# Fitting a minibinder to a PVC-group host attachment protein

An exposed β-strand poses a chemical problem: its backbone offers hydrogen bonds that water already satisfies, so a binder must replace them while also suiting the side chains nearby. On this host attachment protein from the PVC group, those include hydrophobic groups interspersed with arginines and glutamates. All structures and binding effects described here are computed, and none has been measured.

Target sequence: MLTVDWILIADRSRAILFHALPHGLRPYPALASFVHAEGRMSPQERDSDVSGRIQHPGGARSTIEPHEDRKHVEARKFARQLVETLGRDRQNGRFDRLVVAAPPAFLGVLRETWTPLLRERIAAEVAEDLLPLPEKELQTRLSGLVASVKERTPAS

Starting minibinder: MSEPRIRIRAALRNRRTGRIDTIEFTVPASMGAVEILDETERRVARFARRNGIPVSEITAIQRPVEQ

Structure prediction before any mutation:
């Protein structure tokens, strides 16, 4: 019997935690959201508005990390934050079952980060990026995820 | 009729120092969850700039509070 209490949708820089409602037709309320702002704004764009940027690299300059390596580090930091928060919520009995949806790359990072305790509570992992969806489509998709997990209860 | 508003409270953790600061703001109740997330991100970036903190060192958790 798999009932879903919470749904986490996430990417490498943002996440929203929803409460799954029993009727499936109500808008699912957001319980929390998480921001790791690094992944949303280019550091180059922020710096390009600042005048007086003359940086002649004296000795240690040009230490420009590759953009993808930096994203990997930031994704791991963010995943650890999510796992820590969900771990506390699980320990406090706030939920029993969680569905997780994230793009394949970030889902991979989460899968390496889940604790054994949290992993036991994950009813499904969905390799989809749901954050770009408009609100109406998002709510429909969330209801669909819950329905697909609920269907397994009597047959399995 | 005036549109109801939701109060948003965000806890901003500096992962380097462990310091936690709180910011609060309101948004229209009609604002969707992703739009609220976008607004929160802007406010986190502003906080980081004002305090000389690299944005990459801040993570934020926001929760709606009673309207």
């Amino acid at each position: 019997m798999l009932t879903v209490d919470w749904i986490l949708i996430a990417d490498r820089s943002r996440a929203i935690l929803f409460h799954a409602l029993p009727h499936g037709l109500r808008p699912y309320p957001a319980l929390a959201s998480f921001v790791h702002a690094e992944g949303r704004m280019s550091p180059q764009e922020r710096d390009s508005d600042v005048s007086g940027r003359i940086q002649h690299p004296g000795g240690a300059r040009s230490t420009i990390e590759p953009h993808e390596d930096r994203k990997h580090v930031e994704a791991r930091k963010f995943a650890r934050q999510l796992v820590e928060t969900l771990g506390r919520d699980r320990q406090n009995g706030r939920f029993d079952r969680l569905v997780v949806a994230a793009p394949p790359a970030f889902l991979g990072v989460l899968r390496e980060t889940w604790t054994p305790l949290l992993r036991e509570r994950i009813a499904a992992e969905v390799a989809e990026d749901l954050l770009p969806l408009p609100e109406k489509e998002l709510q429909t998709r969330l209801s669909g995820l819950v329905a697909s997990v609920k269907e397994r209860t009597p047959a399995s | 009729m005036s549109e109801p508003r939701i109060r948003i409270r965000a806890a901003l953790r500096n992962r380097r120092t462990g310091r936690i600061d709180t910011i609060e703001f309101t948004v229209p109740a009609s604002m969707g969850a992703v739009e609220i997330l976008d607004e929160t991100e802007r406010r986190v970036a502003r906080f980081a700039r004002r305090n000389g903190i690299p944005v990459s060192e801040i993570t934020a958790i926001q929760r709606p509070v009673e309207q």

The 67-residue binder meets the target through its first helix and third strand. Every mutation is in the binder. Each mutant is built from and compared with the template, the best design so far, which is initially the starting sequence.

## 1. I61N

Ile61, on the binder's third strand, rests against the target's Phe34. Replacing it with asparagine is predicted to weaken binding. Asn61 still meets the ring, and binder Arg63 gains a salt bridge to target Asp89, but binder Thr59 loses its packing with target His36. A short amide may cover Phe34 less well. The template keeps isoleucine.

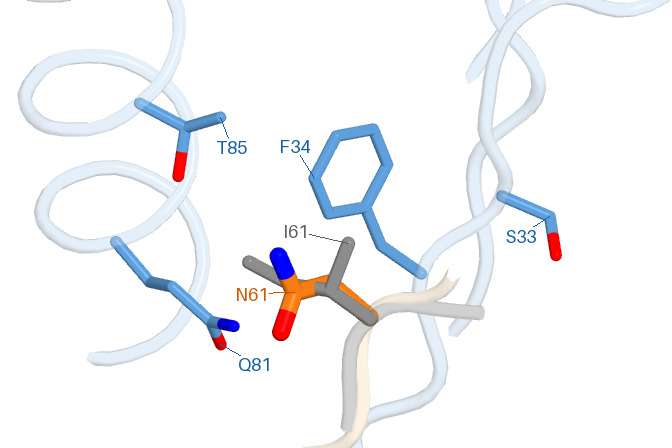
I61N near target Phe34, Gln81 and Thr85, with the old side chain gray, the new one orange and target residues blue. In every panel, a dashed line is a polar contact in that particular model; the text counts only contacts that most of the models share.

## 2. E41R

Glu41, in the binder's helix, lies against target Val35 and Arg40 and forms a salt bridge with the latter. Reversing its charge gives a predicted loss. Arg41 retains the Val35 contact but gives up the bridge and sits close to target Arg14, so repulsion probably replaces attraction. Glutamate stays.

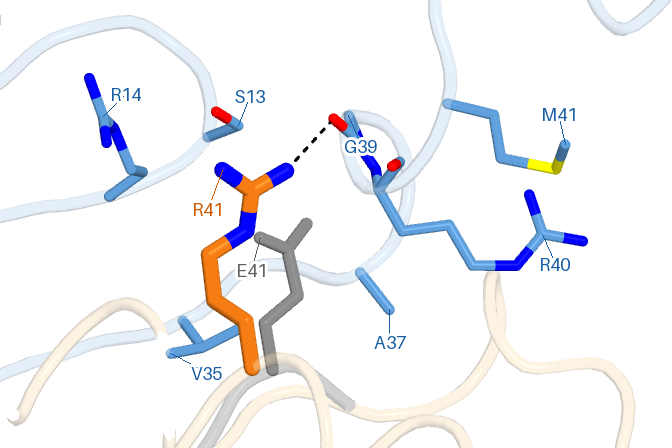
E41R with target Arg14, Val35 and Arg40.

## 3. L37I

The helix residue Leu37 nestles against target Arg14 and Ile16. Its isomer isoleucine is predicted to be deleterious. Ile37 keeps both partners and adds target Ser33, and further contacts appear elsewhere, so the contacts alone do not explain the loss. Branching next to the backbone may suit this helix less well. Leucine remains.

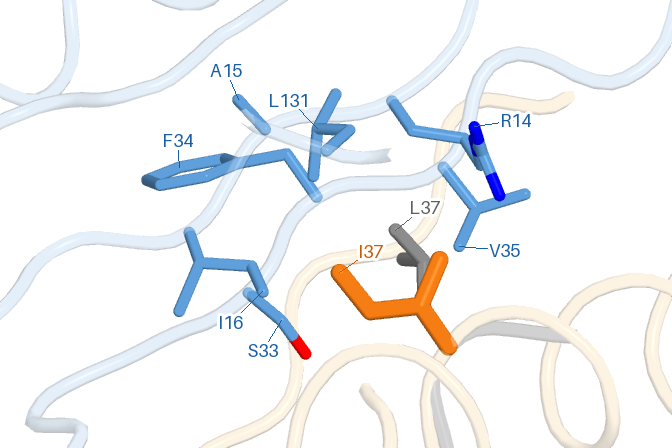
L37I among target Arg14, Ile16 and Ser33.

## 4. I61E

Here glutamate replaces the isoleucine that lies against target Phe34. The mutation is predicted to be neutral, and the template is unchanged. Glu61 also contacts the ring. Its extra methylene may provide cover that asparagine cannot, which would mean this position tolerates a polar tip on a long enough stem.

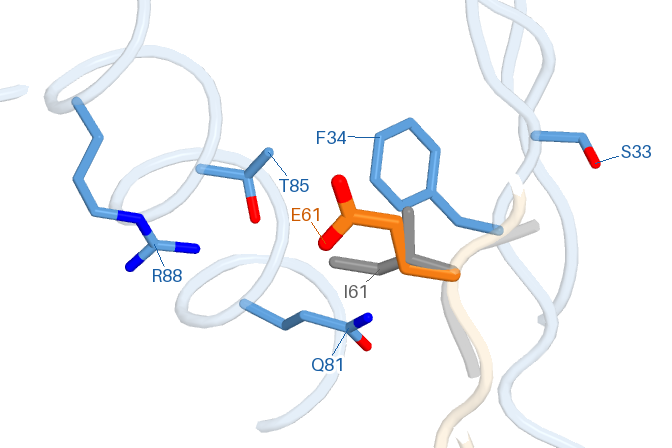
I61E beside target Phe34, Thr85 and Arg88.

## 5. V34E

Binder Val34, in the helix, only grazes target Ile16, Leu131, Glu135 and Leu138. Glutamate here brings a large predicted loss and is not kept. The mutant cannot be placed reliably on the target, so its contacts are unknown. A carboxylate would plausibly be costly among hydrophobic side chains and near another acid.

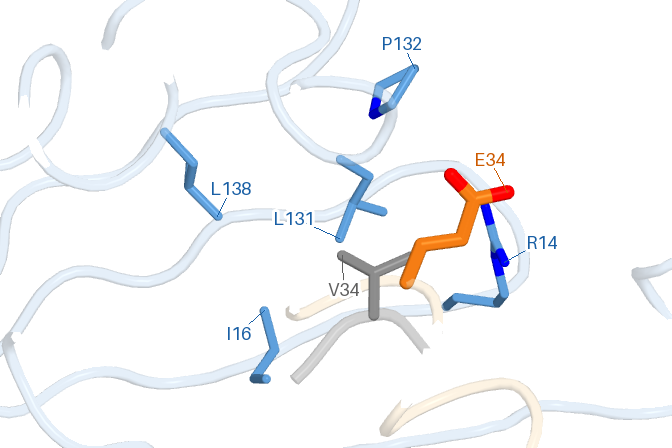
V34E with target Ile16, Leu131 and Leu138.

## 6. R63S

Arg63, on the third strand, leans on target Ala32. Shortening it to serine is predicted to weaken binding. Ser63 merely brushes target Leu31, and the salt bridge between binder Glu41 and target Arg40 also disappears. Serine may simply lack the reach, and the template retains arginine.

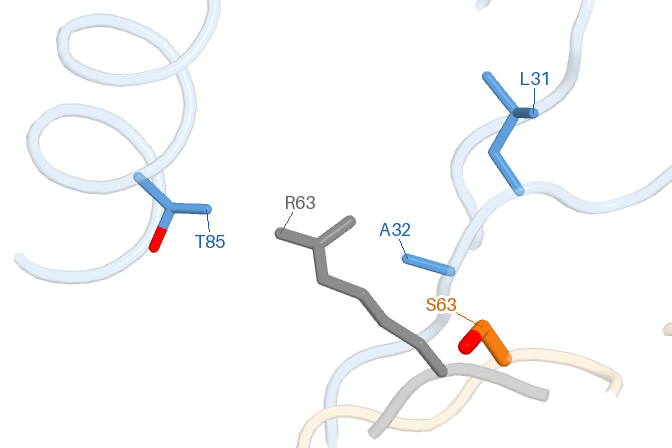
R63S near target Leu31 and Ala32.

## 7. R63I

Isoleucine now replaces the arginine that contacts target Ala32. This too is a predicted loss and is set aside. Ile63 finds no lasting partner, and binder Thr59 no longer rests on target His36. Hydrophobicity alone apparently cannot stand in for arginine's long side chain.

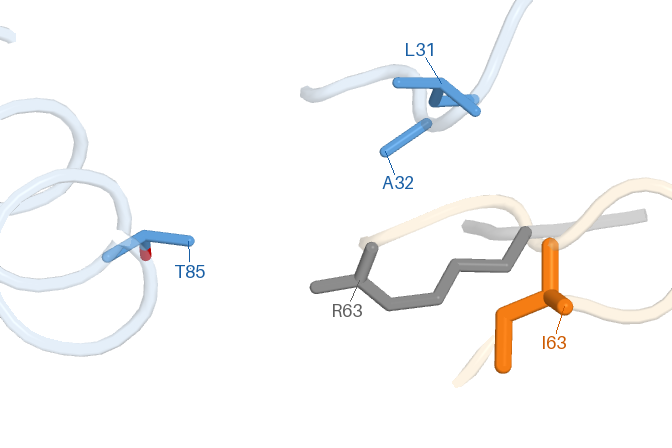
R63I with target Leu31, Ala32 and Thr85.

## 8. R13Y, V34A, R63K

Binder Arg13, on the first strand, has no stable target contact, Val34 skims the patch around target Ile16, and Arg63 meets target Ala32. Together the mutations are predicted to be deleterious, and none is kept. Only light contacts result: Tyr13 with target Gln81, Ala34 with much the same patch, and Lys63 with target Leu31 and Ala32. Looser packing may be responsible, but no single mutation can be blamed.

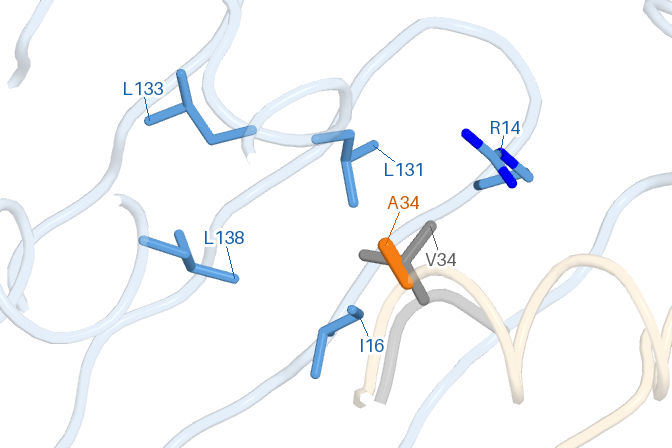
V34A with target Ile16, Leu131 and Leu138.

## 9. T59L, I61W, P64V

Along the third strand, Thr59 contacts target His36 and Gln81, Ile61 covers target Phe34, and Pro64 lightly meets target Ala30 and Leu31. The combination is predicted to weaken binding, so the template stands. Leu59 keeps only His36, and Trp61 stays on Phe34. Val64, which has the backbone NH that proline lacks, forms a backbone hydrogen bond with Leu31. Losing Gln81 or accommodating tryptophan may outweigh that bond.

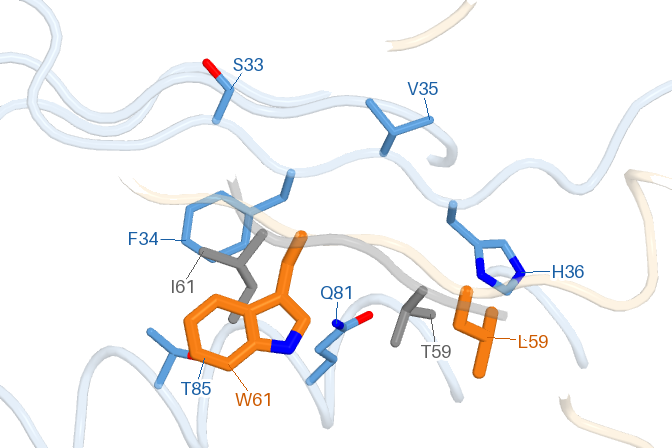
I61W and T59L with target Phe34, His36 and Gln81.

## 10. L37E, E41D, V55P

Leu37 sits against target Arg14 and Ile16, Glu41 pairs with target Arg40, and the binder's loop residue Val55 touches target Ala37. The predicted loss from changing all three is large, and no trustworthy binding arrangement emerges. A charge beside Ile16, a shorter acid and a stiffer loop could each contribute. All are discarded.

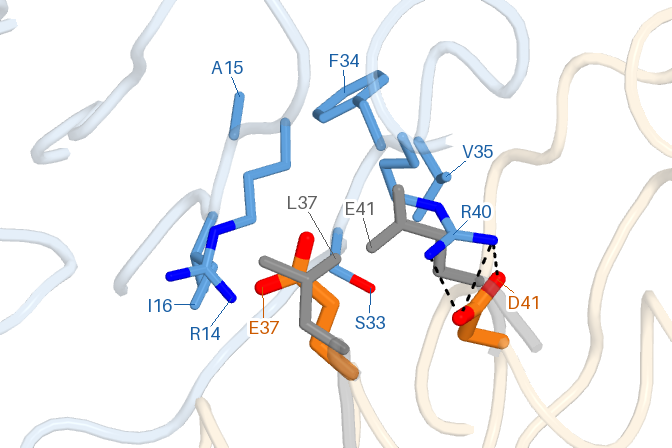
L37E and E41D with target Arg14, Ile16 and Arg40.

## 11. G32S, V44A, R63Y

Gly32, in the binder loop before the helix, just reaches target Glu135. Val44, in the helix, has no regular target partner, and Arg63 contacts target Ala32. This mutant is predicted to be deleterious and is dropped. Ser32 lies more firmly against Glu135, Ala44 remains out of contact, and Tyr63 preserves the Ala32 contact. These changes offer no clear explanation.

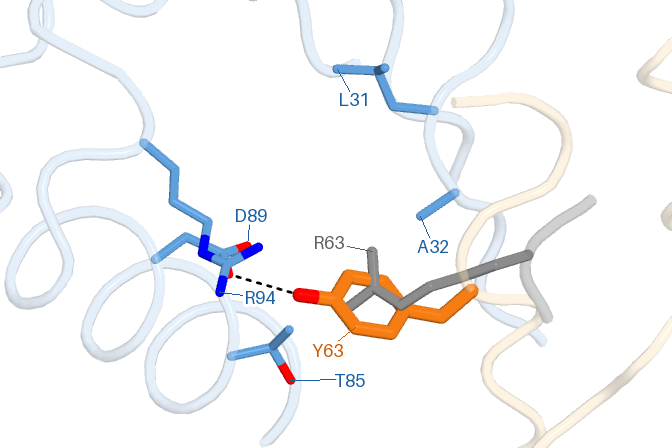
R63Y near target Ala32, Asp89 and Arg94.

## 12. L37F, V44K, P64L

Leu37 contacts target Arg14 and Ile16, Val44 has no persistent partner, and Pro64 grazes target Ala30 and Leu31. Mutating them together is predicted to weaken binding greatly, leaving the template in place. The binder's position becomes too uncertain to read. Phenylalanine may crowd leucine's space, although the other mutations could also matter.

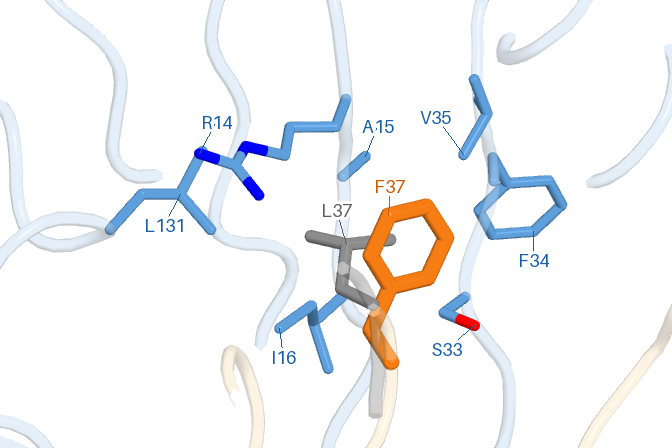
L37F among target Arg14, Ile16 and Val35.

## 13. A33P, I61E, Q62Y

Binder Ala33 rests on target Ile16 and Phe18 and hydrogen-bonds through its backbone to target Glu135. Ile61 meets target Phe34, while Gln62 pairs its backbone with target Ser33. The set is predicted to be neutral and is not adopted. Pro33 lies against Phe18 and Glu135 but loses Ile16 and the hydrogen bond. Glu61 and Tyr62 preserve the old contacts, and binder Pro64 settles onto target Ala30. Gains and losses may cancel.

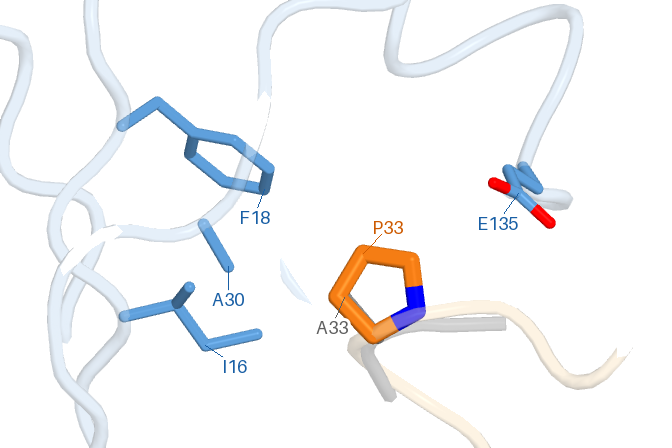
A33P with target Ile16, Phe18 and Glu135.

## 14. L37K

Lysine replaces the leucine lying against target Arg14 and Ile16. A large predicted loss follows, and leucine is retained. Lys37 contacts target Ile16 and Leu131 but brings a positive charge close to Arg14. Binder Asp38 loses its salt bridge to that arginine, and binder Ala33 leaves Ile16. Repulsion probably disturbs the helix's seating, despite new contacts with target Glu135.

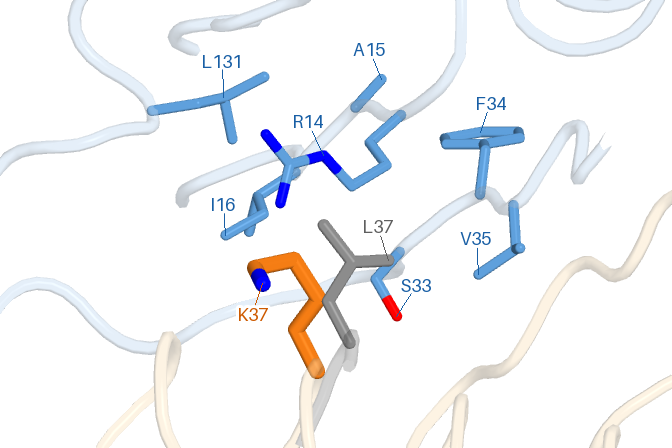
L37K with target Arg14, Ile16 and Leu131.

## 15. G32S

This mutation, now on its own, adds a side chain where Gly32 skims target Glu135. It is predicted to be deleterious, so glycine stays. Ser32 makes fuller contact with Glu135, while binder Thr59 loses its packing with target His36. The loop may prefer glycine's backbone freedom, though the contacts do not establish this.

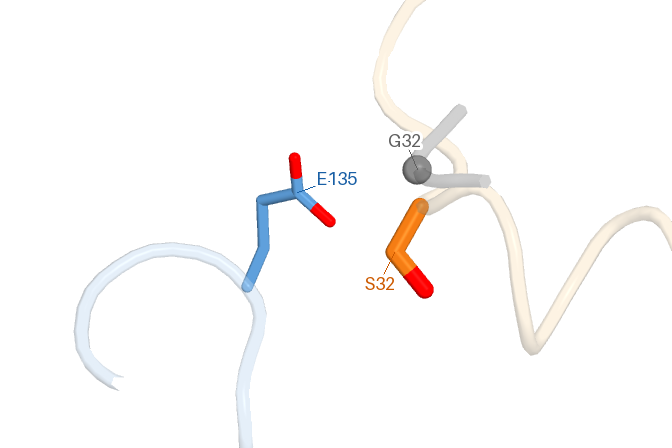
G32S beside target Glu135.

## 16. V34S, L37V, R63Y

Binder Val34 brushes the patch containing target Leu131, Leu37 meets target Arg14 and Ile16, and Arg63 touches target Ala32. The result is a predicted loss, and none of the mutations carries forward. Ser34 hydrogen-bonds to the backbone of Leu131, while Val37 and Tyr63 keep their predecessors' partners. Reduced hydrophobic bulk on the helix is one possible cause.

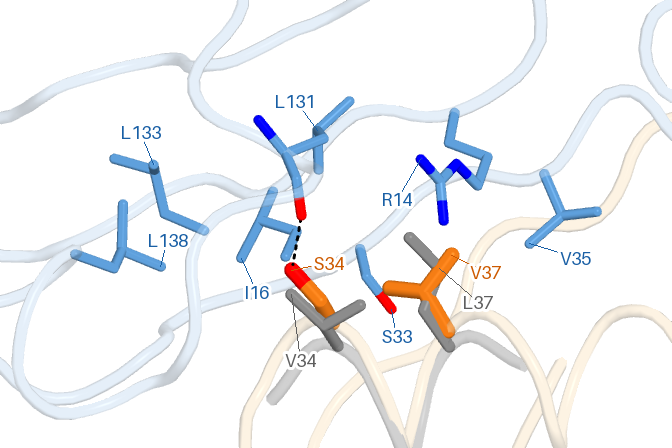
L37V and V34S with target Arg14, Ile16 and Leu131.

## 17. E57Q, T59Y, A60R

On the third strand, Glu57 has no consistent target contact, Thr59 meets target His36 and Gln81, and Ala60 pairs its backbone with target Val35. This mutant is predicted to strengthen binding and becomes the template.

The binder shifts. Gln57 hydrogen-bonds to Gln81, Tyr59 takes over target Phe34 from binder Ile61, and Arg60 replaces binder Gln62 as the backbone partner of target Ser33. In effect, the strand slides by two residues. Binder Ser56 also gains backbone hydrogen bonds to target Ala37 and Glu38, and binder Arg15 reaches Glu38. The extended pairing and aromatic contact probably help, but credit belongs to the set.

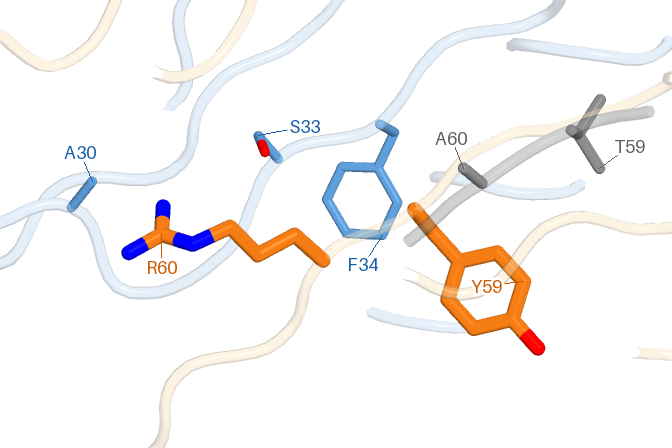
A60R and T59Y with target Ala30, Ser33 and Phe34, showing the old binder laid onto the new pose.

## 18. R60T

In the new template, Arg60 contacts target Ser33 through a backbone hydrogen bond. Threonine here gives a large predicted gain and is carried forward. Thr60 keeps that bond, and binder Tyr59 now also reaches target Ala32. Threonine's β-branched side chain favors strand geometry and may steady the shifted pairing better than flexible arginine does.

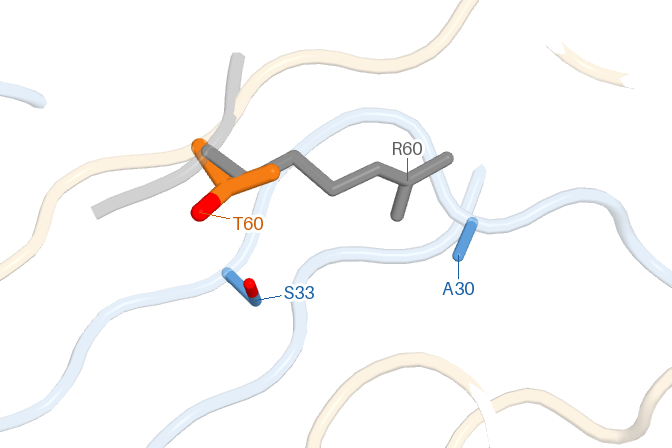
R60T near target Ala30 and Ser33.

## What this target wants from a binder

The best design is mutant 18, which carries E57Q, T59Y and A60T relative to the start. Its interface is modelled with confidence, and its predicted binding is much stronger than the starting design's.

Final sequence: MSEPRIRIRAALRNRRTGRIDTIEFTVPASMGAVEILDETERRVARFARRNGIPVSQIYTIQRPVEQ

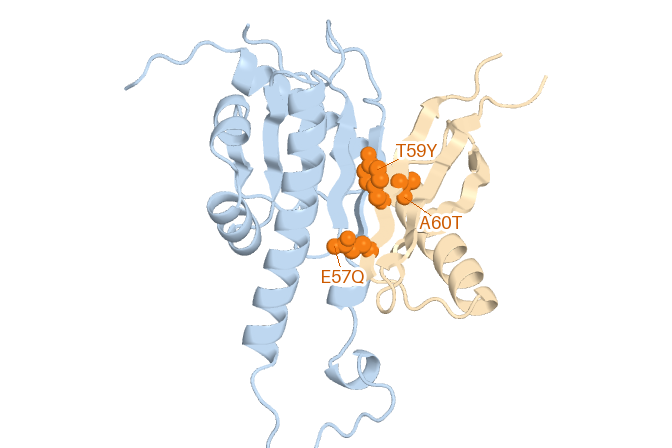
The final complex, with the target pale blue, the binder pale orange and side chains that differ from the start as orange spheres.

The predictions favor extended backbone pairing along the target's strand: binder Ser56 with target Ala37 and Glu38, Ile58 with Val35, Thr60 with Ser33, and Gln62 with Leu31. They prefer threonine to arginine at binder position 60. The best design also offers an amide at 57 to target Gln81 and an aromatic ring at 59 to target Ala32 and Phe34, though neither was tested alone.

On the binder's helix, the predictions favor keeping Leu37 against target Arg14, Ile16 and Val35, a nonpolar Val34, and Gly32 in the preceding loop. Binder Ala33 rests on target Ile16 and Phe18, while the binder's acids, Asp38 and Glu41, complement target Arg14 and Arg40.

They disfavor positive charge at binder positions 37 and 41, an acid at 34, and even isoleucine in place of Leu37. Preferences at 61 and 63 were seen before the strand slid and may no longer apply.